# A minibinder for a ChsH2 OB-fold protein

The target was a ChsH2 C-terminal OB-fold domain-containing protein from Actinomycetota, possibly represented by a single domain. Its site combined an N-terminal strand, a tryptophan-bearing loop and a hydrophobic patch with basic residues nearby.

Target sequence: MEYKDETTSISGSWNLGQWHWKHETAVLMQHFLASLKDKKVLGLKCPECGLVYCPPKPYCSCLSIPEEWVEISDEGVVTTFTFSGSWSYGGMEEGAGTPRIIVGVMLDGSNTEMLSQLEDADRDHVDVGMRVKVKWADEPQGTIEDVMHSLPA

Starting 81-residue binder: SVAGMPIAIEADGPHVTVLVESDDDFSEHEIEDGADYIPQMMAVLGAKTFDITARMKNKRNQRRLIEVLAEELGVDESAIQ

Co-folded model of the target and the binder:
Amino acid sequence: MEYKDETTSISGSWNLGQWHWKHETAVLMQHFLASLKDKKVLGLKCPECGLVYCPPKPYCSCLSIPEEWVEISDEGVVTTFTFSGSWSYGGMEEGAGTPRIIVGVMLDGSNTEMLSQLEDADRDHVDVGMRVKVKWADEPQGTIEDVMHSLPA
Amino acid sequence: SVAGMPIAIEADGPHVTVLVESDDDFSEHEIEDGADYIPQMMAVLGAKTFDITARMKNKRNQRRLIEVLAEELGVDESAIQ
Repeated sequence: MEYKDETTSISGSWNLGQWHWKHETAVLMQHFLASLKDKKVLGLKCPECGLVYCPPKPYCSCLSIPEEWVEISDEGVVTTFTFSGSWSYGGMEEGAGTPRIIVGVMLDGSNTEMLSQLEDADRDHVDVGMRVKVKWADEPQGTIEDVMHSLPA
Repeated sequence: SVAGMPIAIEADGPHVTVLVESDDDFSEHEIEDGADYIPQMMAVLGAKTFDITARMKNKRNQRRLIEVLAEELGVDESAIQ
């Protein structure tokens, strides 16, 4: 298949404070992010099919509305992984020449993935199904970064 | 994940390139879900800027992704190349 003249791009300068979730999502995210200050991870459960969204969503794949807040585990499994800059060290800005391990994590009790950086892990032993846990700061700030760090569990 | 379009993300220093290539059809919610990974990846990478390239066979899906991103970033769709 050819993709002639189908490329579209957006470029800009952006930081996390400039991202504006749509109104419905922003309400949910405000609650989810506030709970992180207490080191609590919330999911939003759909009453029709039982799927639990973390981070929360204002819609379900079954076309119903997730409505029930549930506390989920801060431990889970790796669902996907990659090594940031592992094939080229020249583009890395973090760590003393050590590339980062980026993982998708499905926390126990949720049915969706979140992205995270896996720390304190042997790169040769990272694989799908590996157990991980959230690395909490002493005083989480209530931002998405609070859950973007993981440790081997 | 329960649902979502595939996103390949490449980092080059402070820049992130987000690539979406797919033959599949996606609902508007699946496209919105995919876009929501961008702030997570920016947080993980500490990136300051990004480019998004969409190569999707379904032109309606491609257009919807651009509309979602323009809305989320507060830019006019005319700023999209």

Initially, binder strand 3 paired with target T8 and I10, helix 1 lay against target W14, W19, I102 and L115, and helix 2 met the target's strand and loop. All structures were computer models, and effects on binding were predicted from them rather than measured. Each candidate introduced binder mutations into the parent, the best design so far.

## D33A and T49S

Predicted binding improved with D33A and T49S, and this candidate became the parent. In helix 1, alanine gave up a salt bridge to target K57 and a hydrogen bond to Y59. In strand 3, serine grazed target G12, S13 and W14, as threonine had. The binder shifted, bringing its Q40 and A43 against target W19 and its F50 against target I10, which may have outweighed the losses.

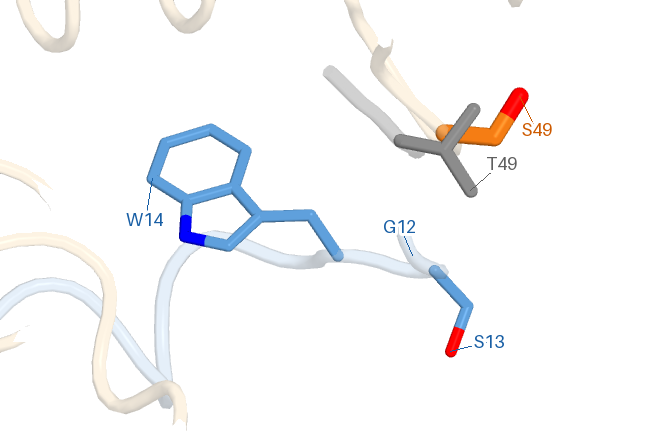
T49S is shown with the old side chain gray, the new one orange, and target G12, S13 and W14 blue. In every panel, a dashed line is a polar contact in that particular model; the discussion ignores those that don't recur across predictions.

## M42L and L45R

The helix 1 mutations M42L and L45R made predicted binding much weaker and were discarded. Leucine 42 still met target W14. Arginine 45 kept a backbone hydrogen bond to target R100 but lost leucine's packing against R100 and I102. A positive charge probably suited this basic, partly nonpolar surface poorly, although its effect was not isolated.

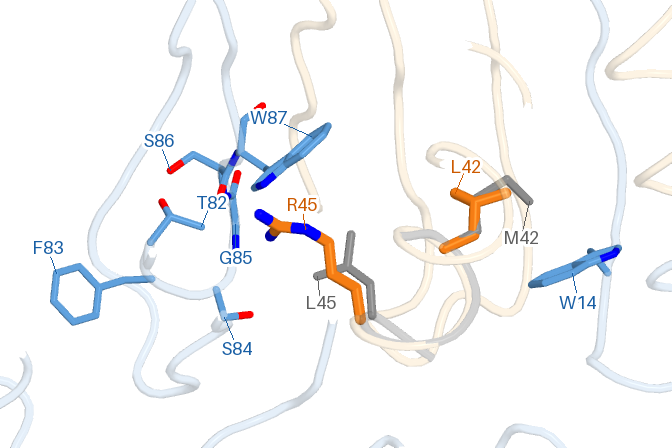
L45R and M42L are shown with target W14 and T82 through W87.

## P14K, P39A and Q62E

Together, P14K, P39A and Q62E strengthened predicted binding and were carried forward. Glutamate 62 in helix 2 kept a hydrogen bond to target T8 and exchanged one to the E6 backbone for one to the T8 backbone. Alanine 39 preserved contact with target W19, and removing proline may have steadied helix 1. Loop residue 14, now lysine, came near target R100, a potential repulsion that the combination tolerated.

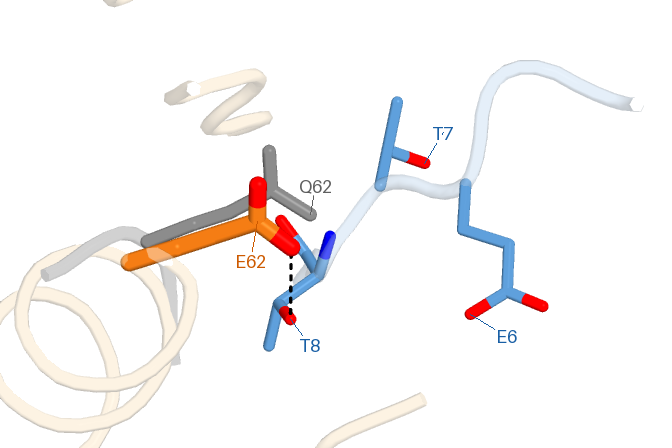
Q62E appears beside target E6, T7 and T8.

## M42V, R55Q and E72Q

Predicted binding was reduced by M42V, R55Q and E72Q, so the parent stayed. Binder positions 42 and 55 still touched target W14 and T7, respectively, but glutamine 72 in helix 2 lost both packing and a hydrogen bond with target W19. That loss, or valine's low helix propensity, could have contributed.

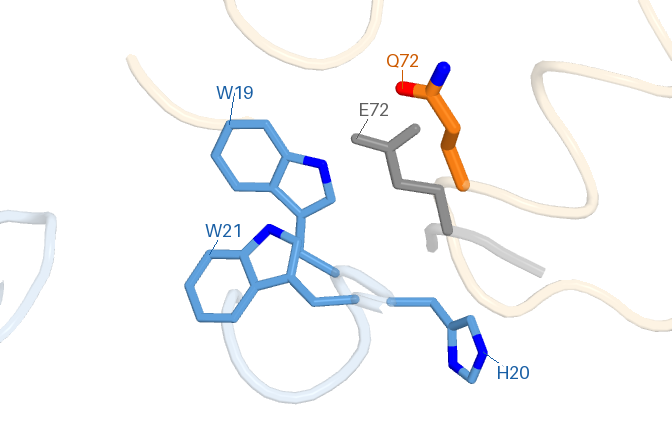
E72Q is drawn with target W19, H20 and W21.

## F50L, I66V and L73Y

The candidate carrying F50L, I66V and L73Y had far weaker predicted binding and was dropped. It could not be placed reliably on the target. In the parent, strand 3's F50 had spanned target I10 through W14, while in helix 2, I66 met target T8 and I10, and L73 met target W14. Reshaping all three plausibly disrupted a shared hydrophobic cluster.

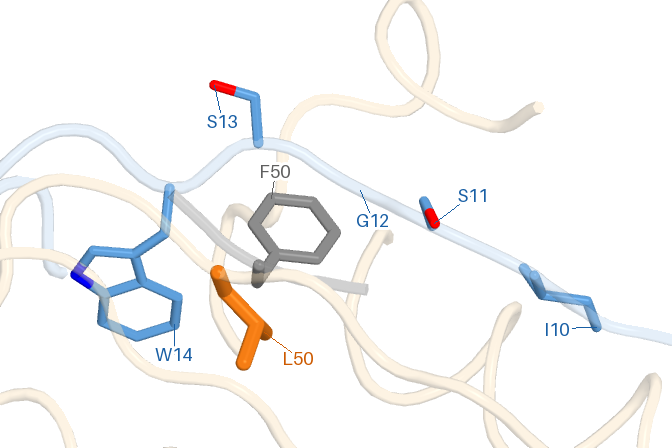
F50L is shown with target I10 through W14.

## A33D and E71S

With A33D and E71S, predicted binding was stronger, giving a new parent. The restored aspartate regained its salt bridge to target K57 and hydrogen bond to Y59. Serine 71 in helix 2 only brushed target H20, losing a backbone hydrogen bond. The charge pair offered a likely explanation, suggesting that the earlier candidate had improved despite losing D33, though neither comparison isolated that position.

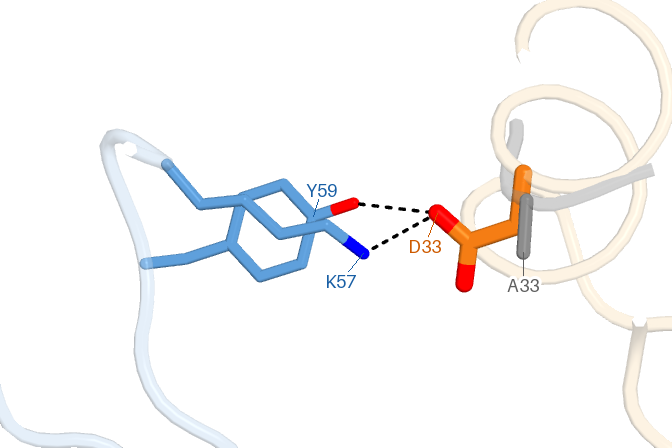
A33D appears with target K57 and Y59.

## A47L and F50N

A47L and F50N greatly reduced predicted binding and were not kept. Loop residue 47 lost its light touch on target W14 and N15, and asparagine 50 retained neither phenylalanine's packing nor its backbone bond to target G12. The binder moved, and its K48 and I52 lost their backbone pairing too, suggesting that the aromatic ring had helped hold the strands together.

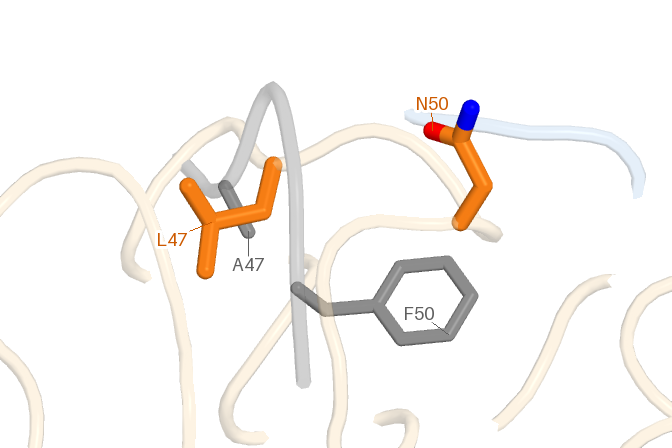
F50N and A47L are shown with the old binder laid onto the new pose and no target residue near enough to draw.

## F50N, T53M and E62D

Predicted binding was much weaker after F50N, T53M and E62D, leaving the parent in place. Modelling gave no dependable arrangement, so the new contacts were unknown. Removing the ring was again a plausible cause, but the candidate also replaced a threonine resting on target T7 and shortened the side chain that bonded to target T8.

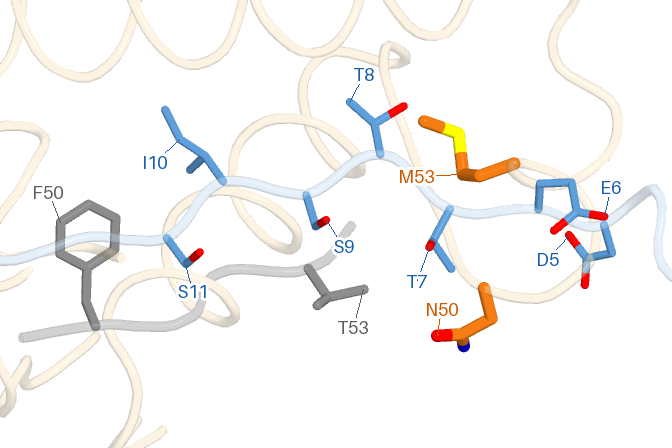
F50N and T53M are laid onto the parent's pose beside target D5 through S11.

## A54E and V75A

Combining A54E with V75A weakened predicted binding, and both were set aside. Position 54 in strand 3 kept its backbone pairing with target T8, while loop residue 75 gained only a glancing contact with target I10. Binder E62 lost contact with target T7 and the T8 backbone, perhaps repelled by the added carboxylate.

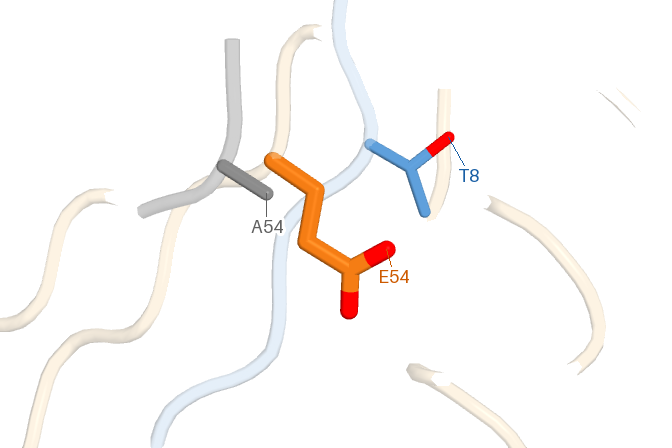
A54E is drawn beside target T8.

## A11Q and A39I

A11Q and A39I left predicted binding essentially unchanged, and the parent was retained. Position 11 in strand 1 remained peripheral, near target R100. Isoleucine 39 reached target W14 as well as W19, but binder A43, L73 and G74 lost contacts with that loop, so gains and losses may have cancelled.

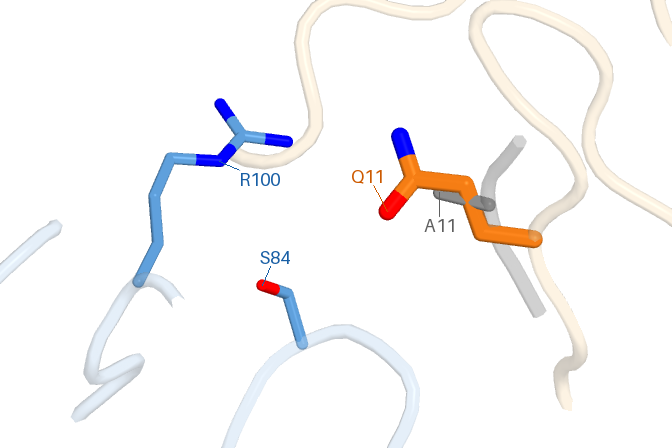
A11Q appears with target S84 and R100.

## A54V and E62Q

Predicted binding was weaker with A54V and E62Q, and neither was adopted. Valine preserved the backbone pairing with target T8. Glutamine 62 still bonded to T8 but lost the bond to its backbone and the packing against T7 and T8. This fitted a preference for glutamate, although the bulkier valine could also have interfered.

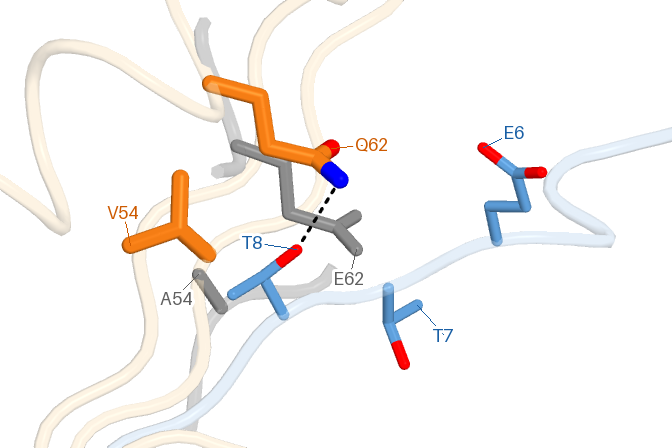
E62Q and A54V are shown with target E6, T7 and T8.

## Q40R and R63A

After Q40R and R63A, predicted binding was about the same, so the parent stood. Arginine 40 lay against target W19 and L115 without glutamine's hydrogen bond to the L115 backbone, suggesting that packing sufficed there. Truncating R63 in helix 2 removed only a marginal contact with target T8.

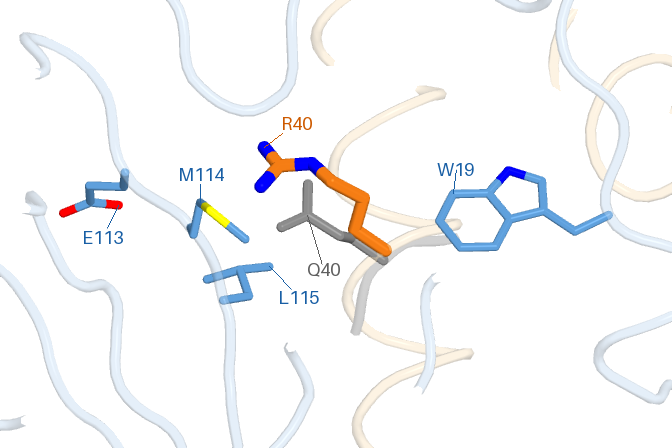
Q40R is drawn with target W19, E113, M114 and L115.

## M42Q and I66V

M42Q and I66V sharply reduced predicted binding and were rejected. Position 42 still met target W14, and position 66 target T8 and I10, although binder L73 and G74 lost backbone bonds to the target loop. The contacts alone did not explain so large an effect; a more polar residue and a smaller one may have loosened the hydrophobic packing.

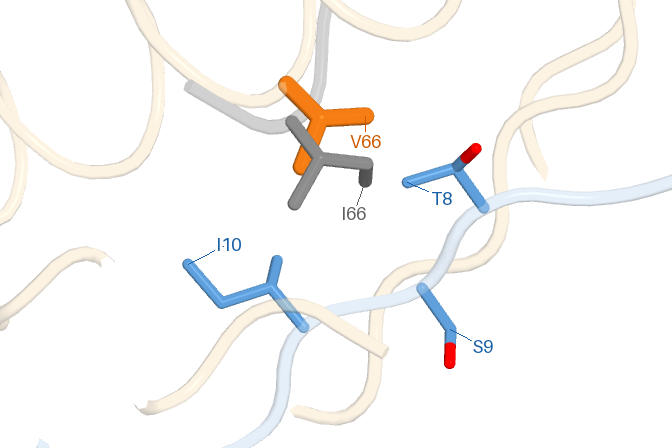
I66V appears beside target T8, S9 and I10.

## A43F and E72L

The pair A43F and E72L gave weaker predicted binding and went no further. Alanine 43 in helix 1 had touched target W19 and M148; phenylalanine also reached W14, L16, G17, I144 and E145. Leucine 72 added contact with target W21. However, binder L73 and G74 lost their backbone bonds to the target loop, which the added bulk may have displaced.

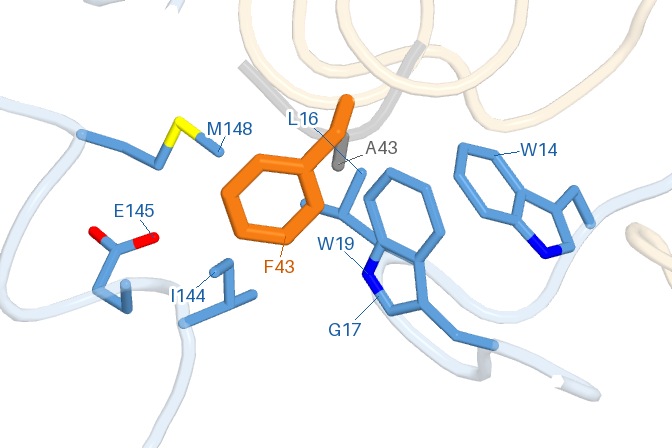
A43F is shown among target W14, L16, G17, W19, I144, E145 and M148.

## R55H and A79M

Predicted binding was effectively unchanged by R55H and A79M, and the parent remained. Histidine in strand 3 rested on target T7 as arginine had, and loop residue 79 still only skimmed target S9 through S11. Both positions appeared tolerant.

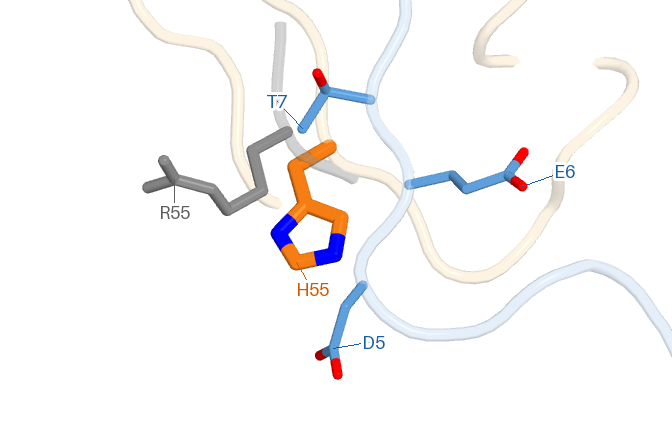
R55H is drawn with target D5, E6 and T7.

## F50N and E72Q

F50N with E72Q produced far weaker predicted binding and was discarded. Glutamine 72 kept the backbone bond to target H20, whereas asparagine 50 lost phenylalanine's hold on the target strand. The binder shifted, and its K48 and I52 again came unpaired from target W14 and I10, pointing to the missing ring as the likely cause.

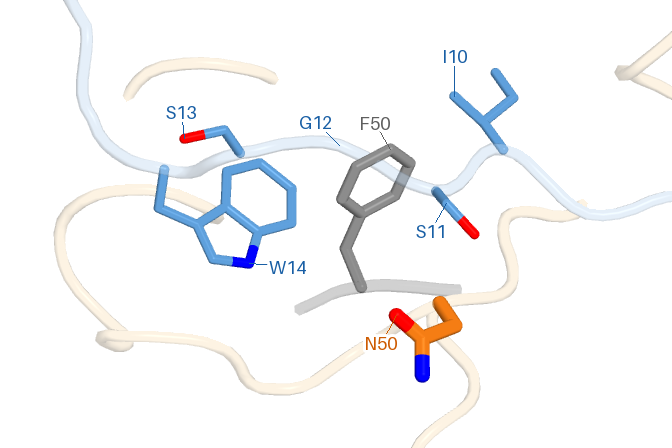
F50N appears with target I10 through W14.

## The resulting design

The best design was the candidate made with A33D and E71S. It differed from the start by P14K, P39A, T49S, Q62E and E71S, with much stronger predicted binding and a confidently modelled interface.

Final sequence: SVAGMPIAIEADGKHVTVLVESDDDFSEHEIEDGADYIAQMMAVLGAKSFDITARMKNKRNERRLIEVLASELGVDESAIQ

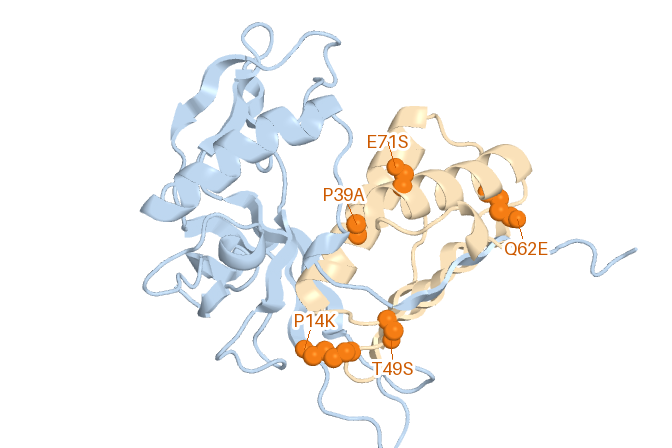
The final complex shows the target in pale blue and the binder in pale orange, with side chains changed from the start as orange spheres.

## What the predictions favored

The predictions favored a binder strand paired through positions 50, 52 and 54 with target G12, I10 and T8, with phenylalanine at 50 reaching from target I10 to W14. Around it, they favored hydrophobic binder residues M42, I66 and L73, while binder M41, V44 and L45 covered the patch around target I102 and L115. The preferred polar contacts joined binder D33 to target K57 and Y59, and binder E62 to target T8. Alanine sufficed at binder positions 39 and 43, beside target W19.

Changes to avoid included replacing binder F50 or M42, shortening I66, placing positive charge at 45, and enlarging A43 or A54. Because mutations always came in combinations, these preferences remained inferences, best supported at F50.